# Side-chain replacements in an antibody Fv against an ABM domain protein

An arginine projects from a strand of the target, an ABM domain-containing protein from Rhizobiaceae, and meets acidic and aromatic side chains of an antibody Fv. The rest of the site spans strand, loop and helix residues. The structures and binding effects described here may be plausible, but all are computed and none is measured.

Target sequence: MVYIIAYLTAHAGKGDEVVALTTPLIEATLKEAGCVSYELYRKPTDPDALVFVETWKDRAAIDAHFAEPHLKAFQTAAANLLASARVEIVHPEKIEVV

Starting Fv: VH: QVQLVQSGAEVKKPGASVKVSCKASGYGLTSDGFHWVRQAPGQGLEWMGYIDTFNGEAKYNEKFRGKATMTSDTSASTAYMELSSLRSDDTAVYYCARRWWFSSGFDYWGQGTTVTVSS VL: DIVMTQSPSTLSASVGDRVTITCKASQDVKANLAWYQQKPGKAPKLLISDGKFLQSGVPSRFSGSGSGTEFTLTISSLQPDDFATYFCQQSGLPPYTFGQGTKLEIK

Predicted starting complex, target first:
């Protein structure tokens, strides 16, 4: 199981518009066979700061996701609303639930 | 259009070092990494490594480990690459490059910095 | 390291011709393949990402196809501006290696 942590920072005051664009992205991504979870969170003290926390079956599932039309559509629609994006692919050594 | 501006050409003697800078400016979505690519005269392109400006961690093509040192100054939106113990075969154009966030390739390129090493 | 092999190394063609450049990876890179155009004294320009996605501002006569280990760049009708050197690059596994290049020359 592989994680993606995707940090999105919207231009000042554009956070709500970015969130609105994520609805069709989330719906389509959850239908991908390799997607385990796909969650969007918002920083309470900065509504323009967003993070996706995602889990994928394997690295190949992530490669397939990166080629999907619904992701490309989101990238295109959101490009002028976002000031920055950082995507981390995390290969955990161990997952310990407490 | 071009939002990566590199430092000017350098002429160095063997054994010296050189530090190339790459300053990012303008609007545009980019990943946090600055990648470095070299091109020797009449030759192809060679990926050297990158510096992650978020955490300051560099990752190198093993061919250039010990030769290149990649750093950044996030407050200045600038990446640096230092080449040590220069030899004549280090003569090349050195490019910095950045991705548009999910691109499989480099959308943004600096103009290149020519480093010439001659005795 | 994943070796990227382009063919041909040099291609002579005339304006209006259809040309195809091939890039072969020594290992499966999935769709993690980009194509660049480079003119003398200039930085490379990204044409195609993810094997097939045409970049903004790139003419529609350029197209990319393939996945895994074999990829092609096609120019459907050459224009004078297209005479340049073309490189592929994989980004599936570091180091992110380039092909050796294909020089496209006017006939």
């Amino acid at each position: 199981m592989v994680y993606i942590i995707a940090y999105l920072t919207a231009h000042a005051g554009k956070g709500d518009e970015v969130v609105a664009l994520t609805t069709p992205l989330i719906e389509a991504t959850l239908k991908e066979a390799g997607c385990v979870s796909y969650e969007l969170y918002r920083k309470p003290t900065d509504p323009d700061a967003l993070v996706f926390v995602e889990t994928w079956k394997d690295r190949a599932a992530i490669d397939a996701h990166f080629a999907e039309p619904h992701l490309k559509a989101f990238q295109t629609a959101a490009a002028n609303l976002l000031a920055s994006a950082r995507v981390e692919i995390v290969h955990p050594e161990k997952i310990e639930v407490v | 259009q071009v939002q990566l501006v590199q430092s000017g050409a350098e002429v160095k003697k063997p054994g010296a070092s050189v530090k190339v800078s790459c300053k990012a400016s303008g609007y545009g979505l980019t990943s946090d990494g600055f990648h470095w690519v070299r091109q020797a005269p009449g030759q192809g392109l060679e990926w050297m490594g990158y510096i992650d400006t978020f955490n300051g961690e560099a990752k190198y093509n093993e061919k250039f480990r010990g030769k290149a040192t990649m750093t950044s100054d996030t407050s200045a939106s600038t990446a640096y690459m230092e080449l040590s113990s220069l030899r004549s075969d280090d003569t090349a154009v050195y490019y910095c490059a950045r991705r548009w966030w999910f691109s499989s390739g480099f959308d943004y390129w600096g103009q290149g910095t020519t480093v010439t090493v001659s005795s | 390291d994943i070796v990227m092999t382009q063919s041909p190394s040099t291609l002579s063609a005339s304006v209006g011709d259809r040309v195809t450049i091939t890039c072969k990876a020594s290992q499966d890179v999935k769709a993690n393949l980009a194509w660049y155009q480079q003119k003398p004294g200039k930085a490379p320009k990204l044409l195609i990402s993810d094997g097939k996605f045409l970049q903004s501002g790139v003419p529609s006569r350029f197209s990319g196809s393939g996945s895994g280990t074999e990829f092609t760049l096609t120019i459907s009708s050459l224009q004078p501006d297209d005479f340049a050197t073309y490189f592929c690059q994989q980004s599936g596994l570091p180091p992110y290696t380039f092909g050796q290049g294909t020089k496209l020359e006017i006939k």

Numbering is sequential along each chain. Binder residues carry the prefix VH or VL, and unprefixed residues belong to the target. Each design is compared with the parent sequence, the best one up to that point.

## Design 1: VH F54Y

The VH F54Y mutant is predicted to bind the target less avidly than the parent sequence. VH F54, in CDR-H2, lies against R86. Tyrosine adds only a hydroxyl, but the variant cannot be placed reliably on the target, so its contacts offer no explanation.

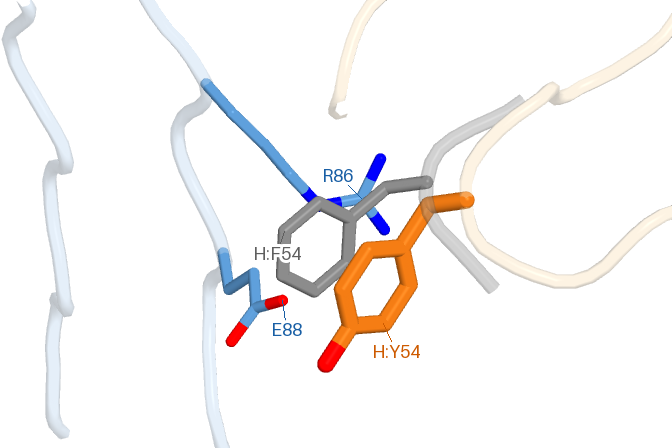
VH F54Y near R86 and E88, with the old side chain gray, the new one orange and target residues blue. In every panel, a dashed line is a polar contact in that particular model; the discussion ignores those that don't recur across predictions.

## Design 2: VH D32M

Were the binder to take on VH D32M, the expected result would be a loss of binding. VH D32, in CDR-H1, rests against R86 and forms a salt bridge with it. Neutral methionine cannot pair charges, a likely cause, although the variant's binding geometry is uncertain.

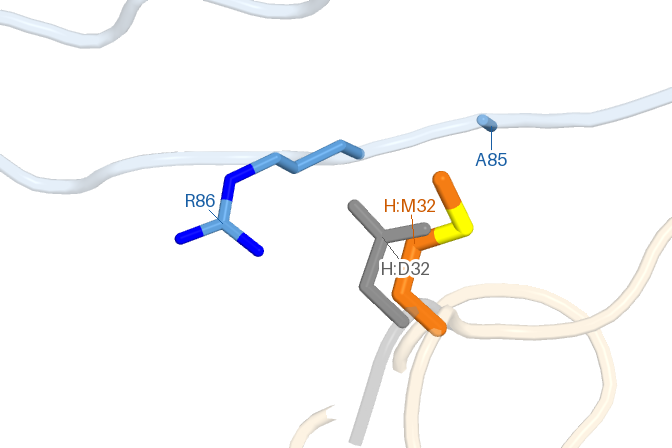
VH D32M beside target A85 and R86.

## Design 3: VH D32I and VH F102G

In the modelled complex, VH D32I with VH F102G is an affinity-reducing change. Isoleucine removes a charge partner of R86, while glycine deletes the CDR-H3 ring that covers F66, L71, Q75 and V87. No dependable structure emerges, and the loss cannot be assigned to either replacement.

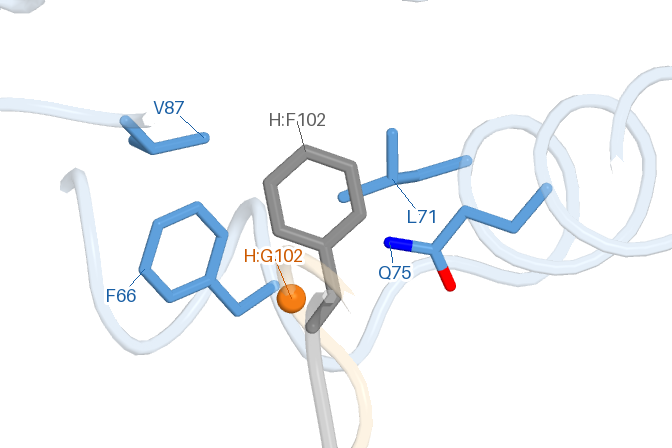
VH F102G with target F66, L71, Q75 and V87.

## Design 4: VL K30S

There is reason to expect that VL K30S makes binding much stronger. Both lysine and serine touch helical D63 from this CDR-L1 position, so the contacts do not explain the gain. Perhaps a short side chain fits beside the helix more easily than a long, flexible one. VL S30 is carried forward.

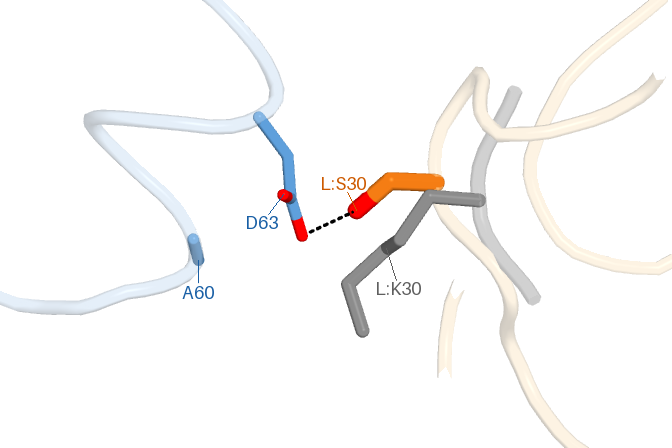
VL K30S near target A60 and D63.

## Design 5: VH D52Q and VH F54Q

The mutant with VH D52Q and VH F54Q is predicted to bind far less avidly than the parent sequence. In the parent's CDR-H2, VH D52 forms a salt bridge with R86 while VH F54 leans on it. Glutamine supplies neither charge nor ring, but the variant's placement is uncertain and the two effects cannot be separated.

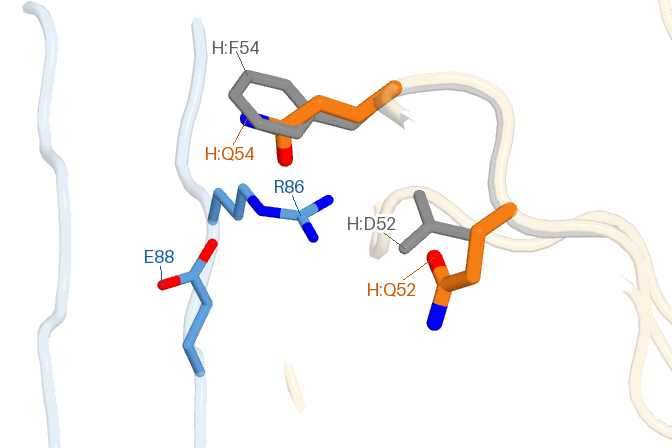
VH D52Q and VH F54Q, superimposed on the parent's pose, near target R86 and E88.

## Design 6: VH W100S

Were the binder to take on VH W100S, the computed result would be a large loss of binding. This CDR-H3 tryptophan lies across Q75 and A79, whereas serine only grazes Q75. New contacts elsewhere, including a backbone hydrogen bond from VH W101 to Q75, apparently cannot make up for the lost surface.

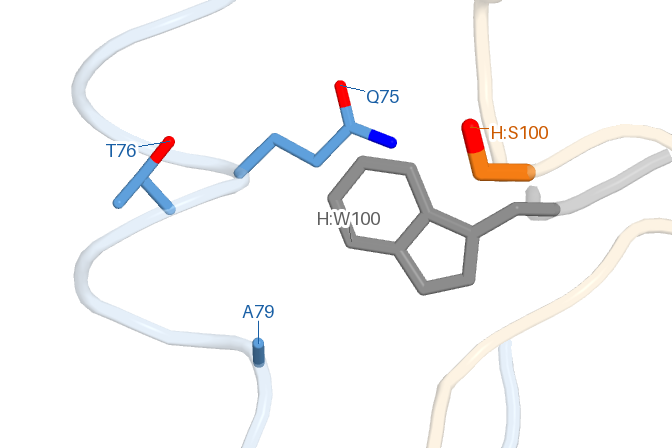
VH W100S with target Q75, T76 and A79.

## Design 7: VH F54K

For the binder in complex with the target, VH F54K is predicted to be affinity-reducing. Lysine touches R86 as phenylalanine does, but brings a positive charge close to the arginine's own. Repulsion probably contributes, and every replacement tried here also makes a nonpolar contact residue more polar.

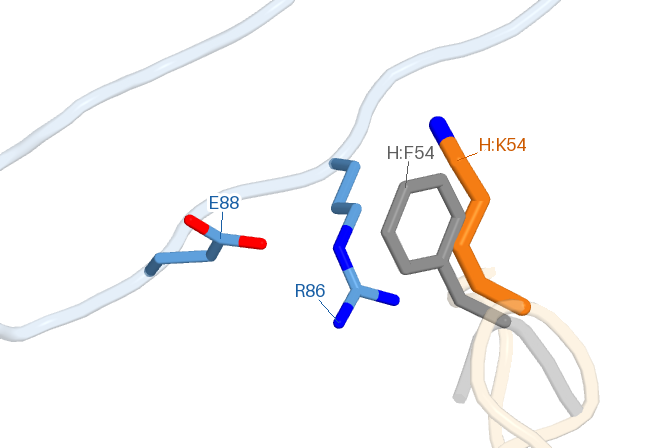
VH F54K beside target R86 and E88.

## Design 8: VH D52N

There is reason to expect that VH D52N makes binding much weaker. Asparagine has nearly the shape of aspartate but no charge, and it holds no lasting target contact. R86 loses its salt bridge to VH D32 as well, suggesting that the aspartates cooperate to position it.

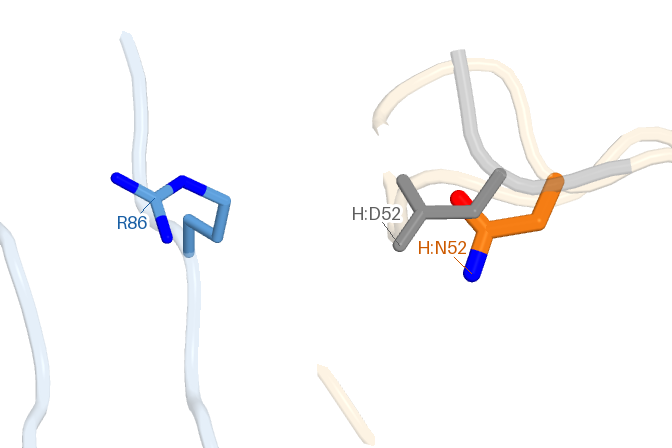
VH D52N and target R86.

## Design 9: VL N32H

The VL N32H mutant is expected to bind less avidly than the parent sequence. Histidine keeps the hydrogen bond from CDR-L1 to D63 and also presses against that residue. Added contact need not help, and the ring may crowd a narrow space.

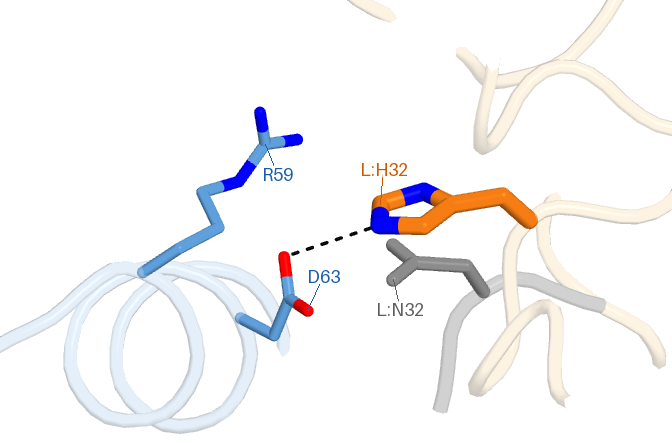
VL N32H near target R59 and D63.

## Design 10: VH Y27L

Were the binder to take on VH Y27L, predicted binding would hardly change. The CDR-H1 tyrosine touches and hydrogen-bonds to H11, while leucine makes no persistent contact. Packing between VH D32 and R86 also lapses, at little apparent cost. The parent keeps its tyrosine.

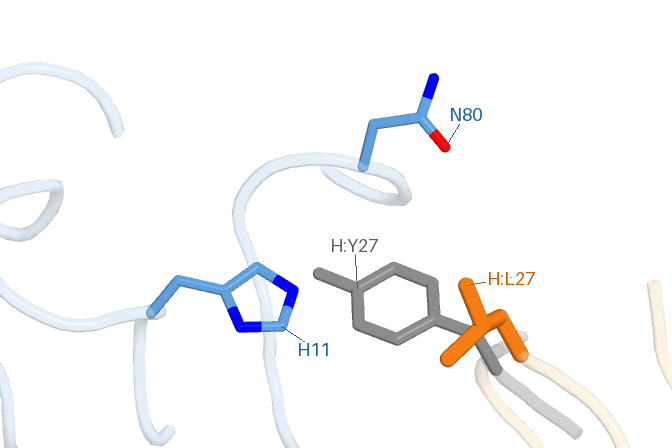
VH Y27L with target H11 and N80.

## Design 11: VH Y27F

In the modelled complex, VH Y27F is roughly affinity-neutral. Phenylalanine retains the ring but loses both the hydrogen bond and the packing with H11. As with leucine, this suggests that the H11 contact contributes little. The parent sequence is unchanged.

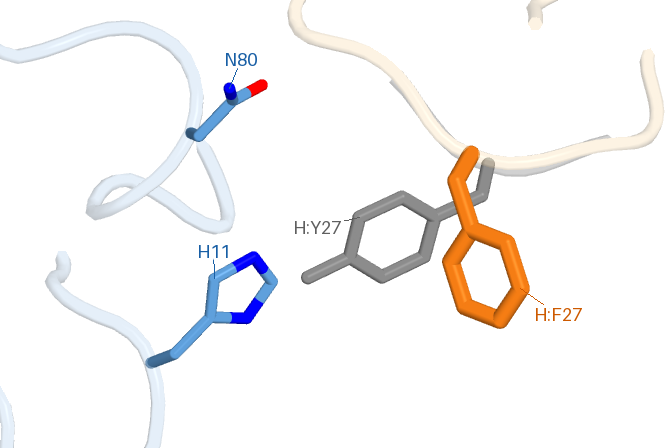
VH Y27F with target H11 and N80.

## Design 12: VH F102T

There is reason to expect that VH F102T makes binding stronger. Threonine gives up the ring's contact with L71 but still reaches F66 and V87, and it exchanges packing against Q75 for a hydrogen bond. Its methyl and hydroxyl groups, both absent in glycine, seem to suit this partly polar patch. VH T102 is carried forward.

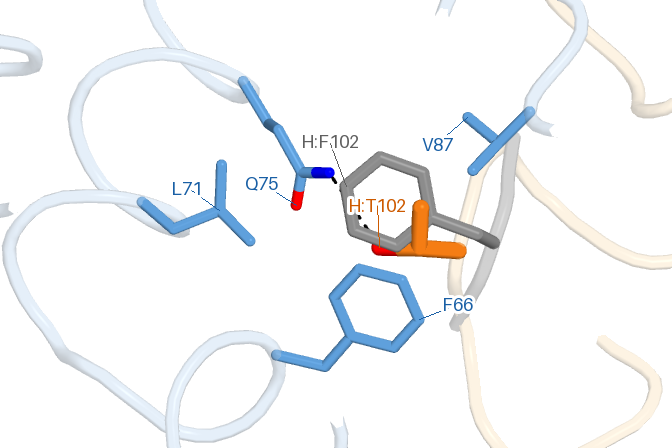
VH F102T among target F66, L71, Q75 and V87.

## Design 13: VL A31Y and VL N32A

The mutant with VL A31Y and VL N32A is predicted to bind far more avidly than the parent sequence. Where VL A31 scarcely reaches A67, tyrosine lies over A64 and A67, whose small side chains plausibly leave room for a ring. VL A32 rests on D63 without asparagine's hydrogen bond.

Nearby, VL S30 now touches A60 and hydrogen-bonds to its backbone, and the VL S91 backbone bonds to R59. Meanwhile VH W100 loses A79 and VH T102 loses V87. Both replacements are carried forward, though neither can be credited alone.

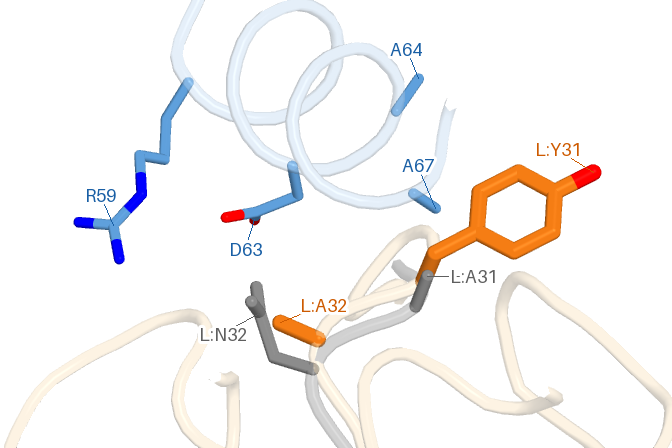
VL A31Y and VL N32A with target R59, D63, A64 and A67.

## Design 14: VH D32I

Were the binder to take on VH D32I alone, the expected result would be a loss of binding. Isoleucine preserves the packing against R86 but not the salt bridge. Together with the methionine variant, this implies that the position needs its charge.

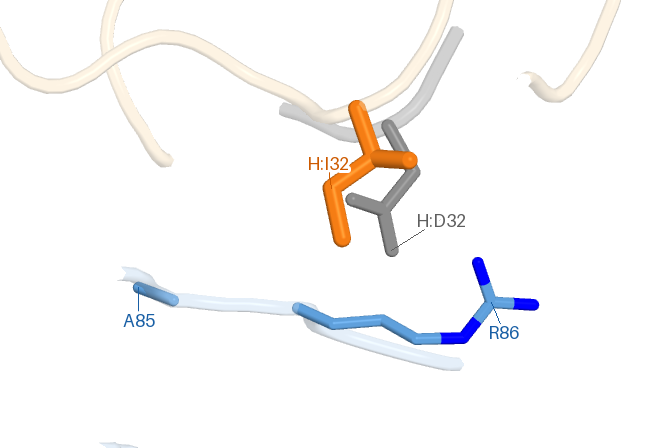
VH D32I beside target A85 and R86.

## Design 15: VH W100L

For the computed complex, VH W100L is an affinity-reducing change. Tryptophan lies against Q75 in this parent, whereas leucine finds no stable contact, and VL S30 also slips off D63. Like serine, leucine may be too small to cover the helix surface.

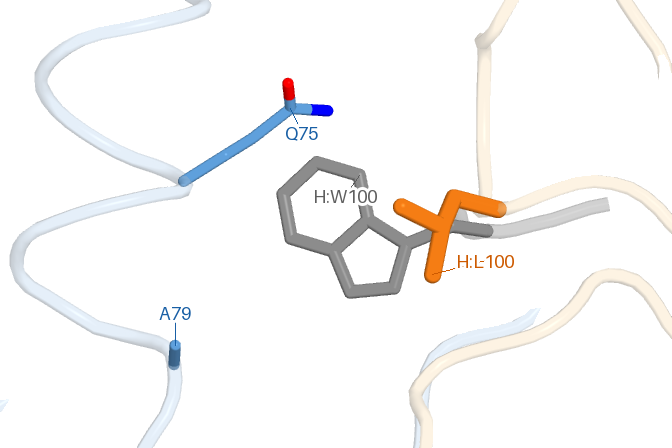
VH W100L near target Q75 and A79.

## Design 16: VH W101Y and VL S91E

There is reason to expect that VH W101Y with VL S91E makes binding much weaker. In CDR-H3, tyrosine keeps Q75 and A85 but loses tryptophan's hydrophobic partners L8, F74 and L82. In CDR-L3, VL E91 lacks the backbone hydrogen bond to R59.

VL S30 also parts from A60 and VL A32 from D63, while CDR-H3 gains contacts with K72, A79 and V87. Either replacement, or both, could account for the loss.

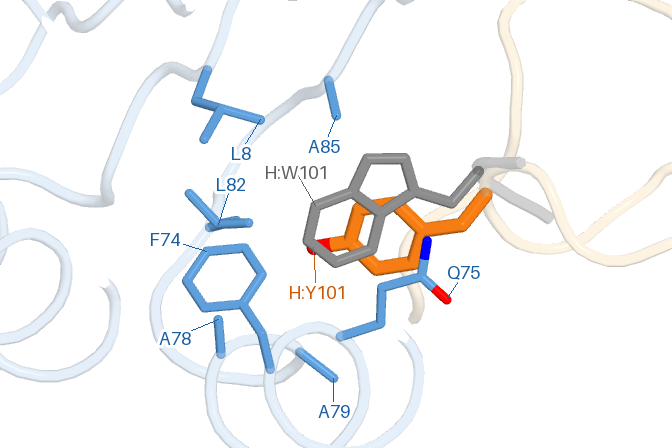
VH W101Y with target L8, F74, Q75, A78, A79, L82 and A85.

## Design 17: VL A32L

The VL A32L mutant is predicted to bind far less avidly than the parent sequence. Leucine still touches D63, but VL S30 loses its hold on A60 and VL D50 leaves A67, even as CDR-H3 regains A79 and V87. The extra bulk probably pushes VL away from the helix, consistent with the histidine result.

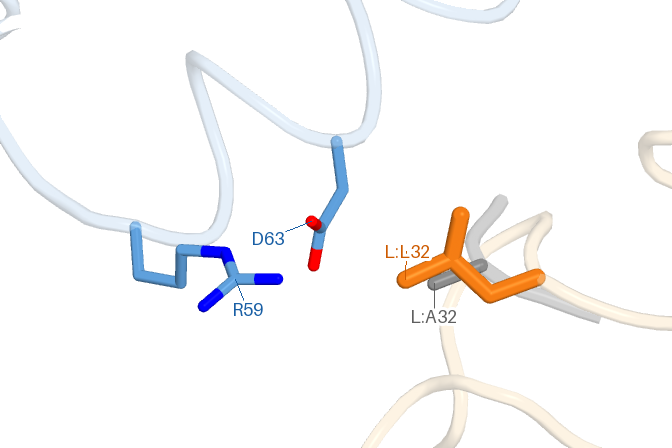
VL A32L near target R59 and D63.

## Design 18: VH D52N

Were the present parent to take on VH D52N, the predicted result would again be a loss of binding, though less severe than in design 8. The salt bridge from VH D52 to R86 disappears, and renewed contact between VH T102 and V87 does not appear to compensate.

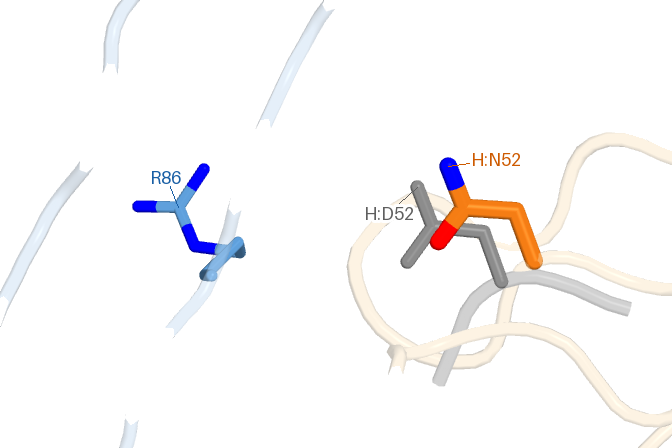
VH D52N beside target R86.

## The resulting Fv

The best sequence overall is design 13, which combines VH F102T, VL K30S, VL A31Y and VL N32A. It is predicted to bind far better than the starting Fv, and its interface is modelled with confidence.

Final Fv: VH: QVQLVQSGAEVKKPGASVKVSCKASGYGLTSDGFHWVRQAPGQGLEWMGYIDTFNGEAKYNEKFRGKATMTSDTSASTAYMELSSLRSDDTAVYYCARRWWTSSGFDYWGQGTTVTVSS VL: DIVMTQSPSTLSASVGDRVTITCKASQDVSYALAWYQQKPGKAPKLLISDGKFLQSGVPSRFSGSGSGTEFTLTISSLQPDDFATYFCQQSGLPPYTFGQGTKLEIK

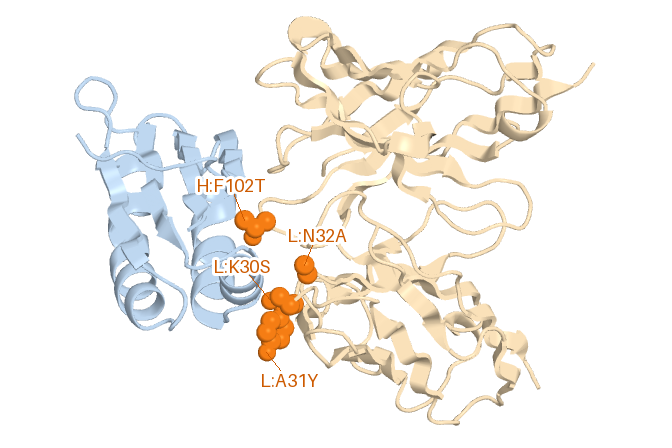
The whole final complex, with the target pale blue, the binder pale orange and side chains that differ from the start as orange spheres.

## What this target wants from a binder

Around R86, the predictions favor aspartates at VH 32 and VH 52 and phenylalanine at VH 54. They disfavor neutralizing either acid or making the ring position polar or positive.

In CDR-H3, they favor a large aromatic at VH 100 against Q75 and a compact, hydrogen-bonding threonine at VH 102. VH W101 reaches the hydrophobic group of L8, F74 and L82 and appears worth keeping, although it is never replaced alone. By contrast, VH 27 in CDR-H1 tolerates leucine or phenylalanine.

Along the helix from R59 to A67, the favored CDR-L1 pattern is small, aromatic, small: serine at VL 30, then tyrosine and alanine together at VL 31 and VL 32. The predictions argue against lysine at VL 30 and against bulk at VL 32, even when the larger side chain still touches the target.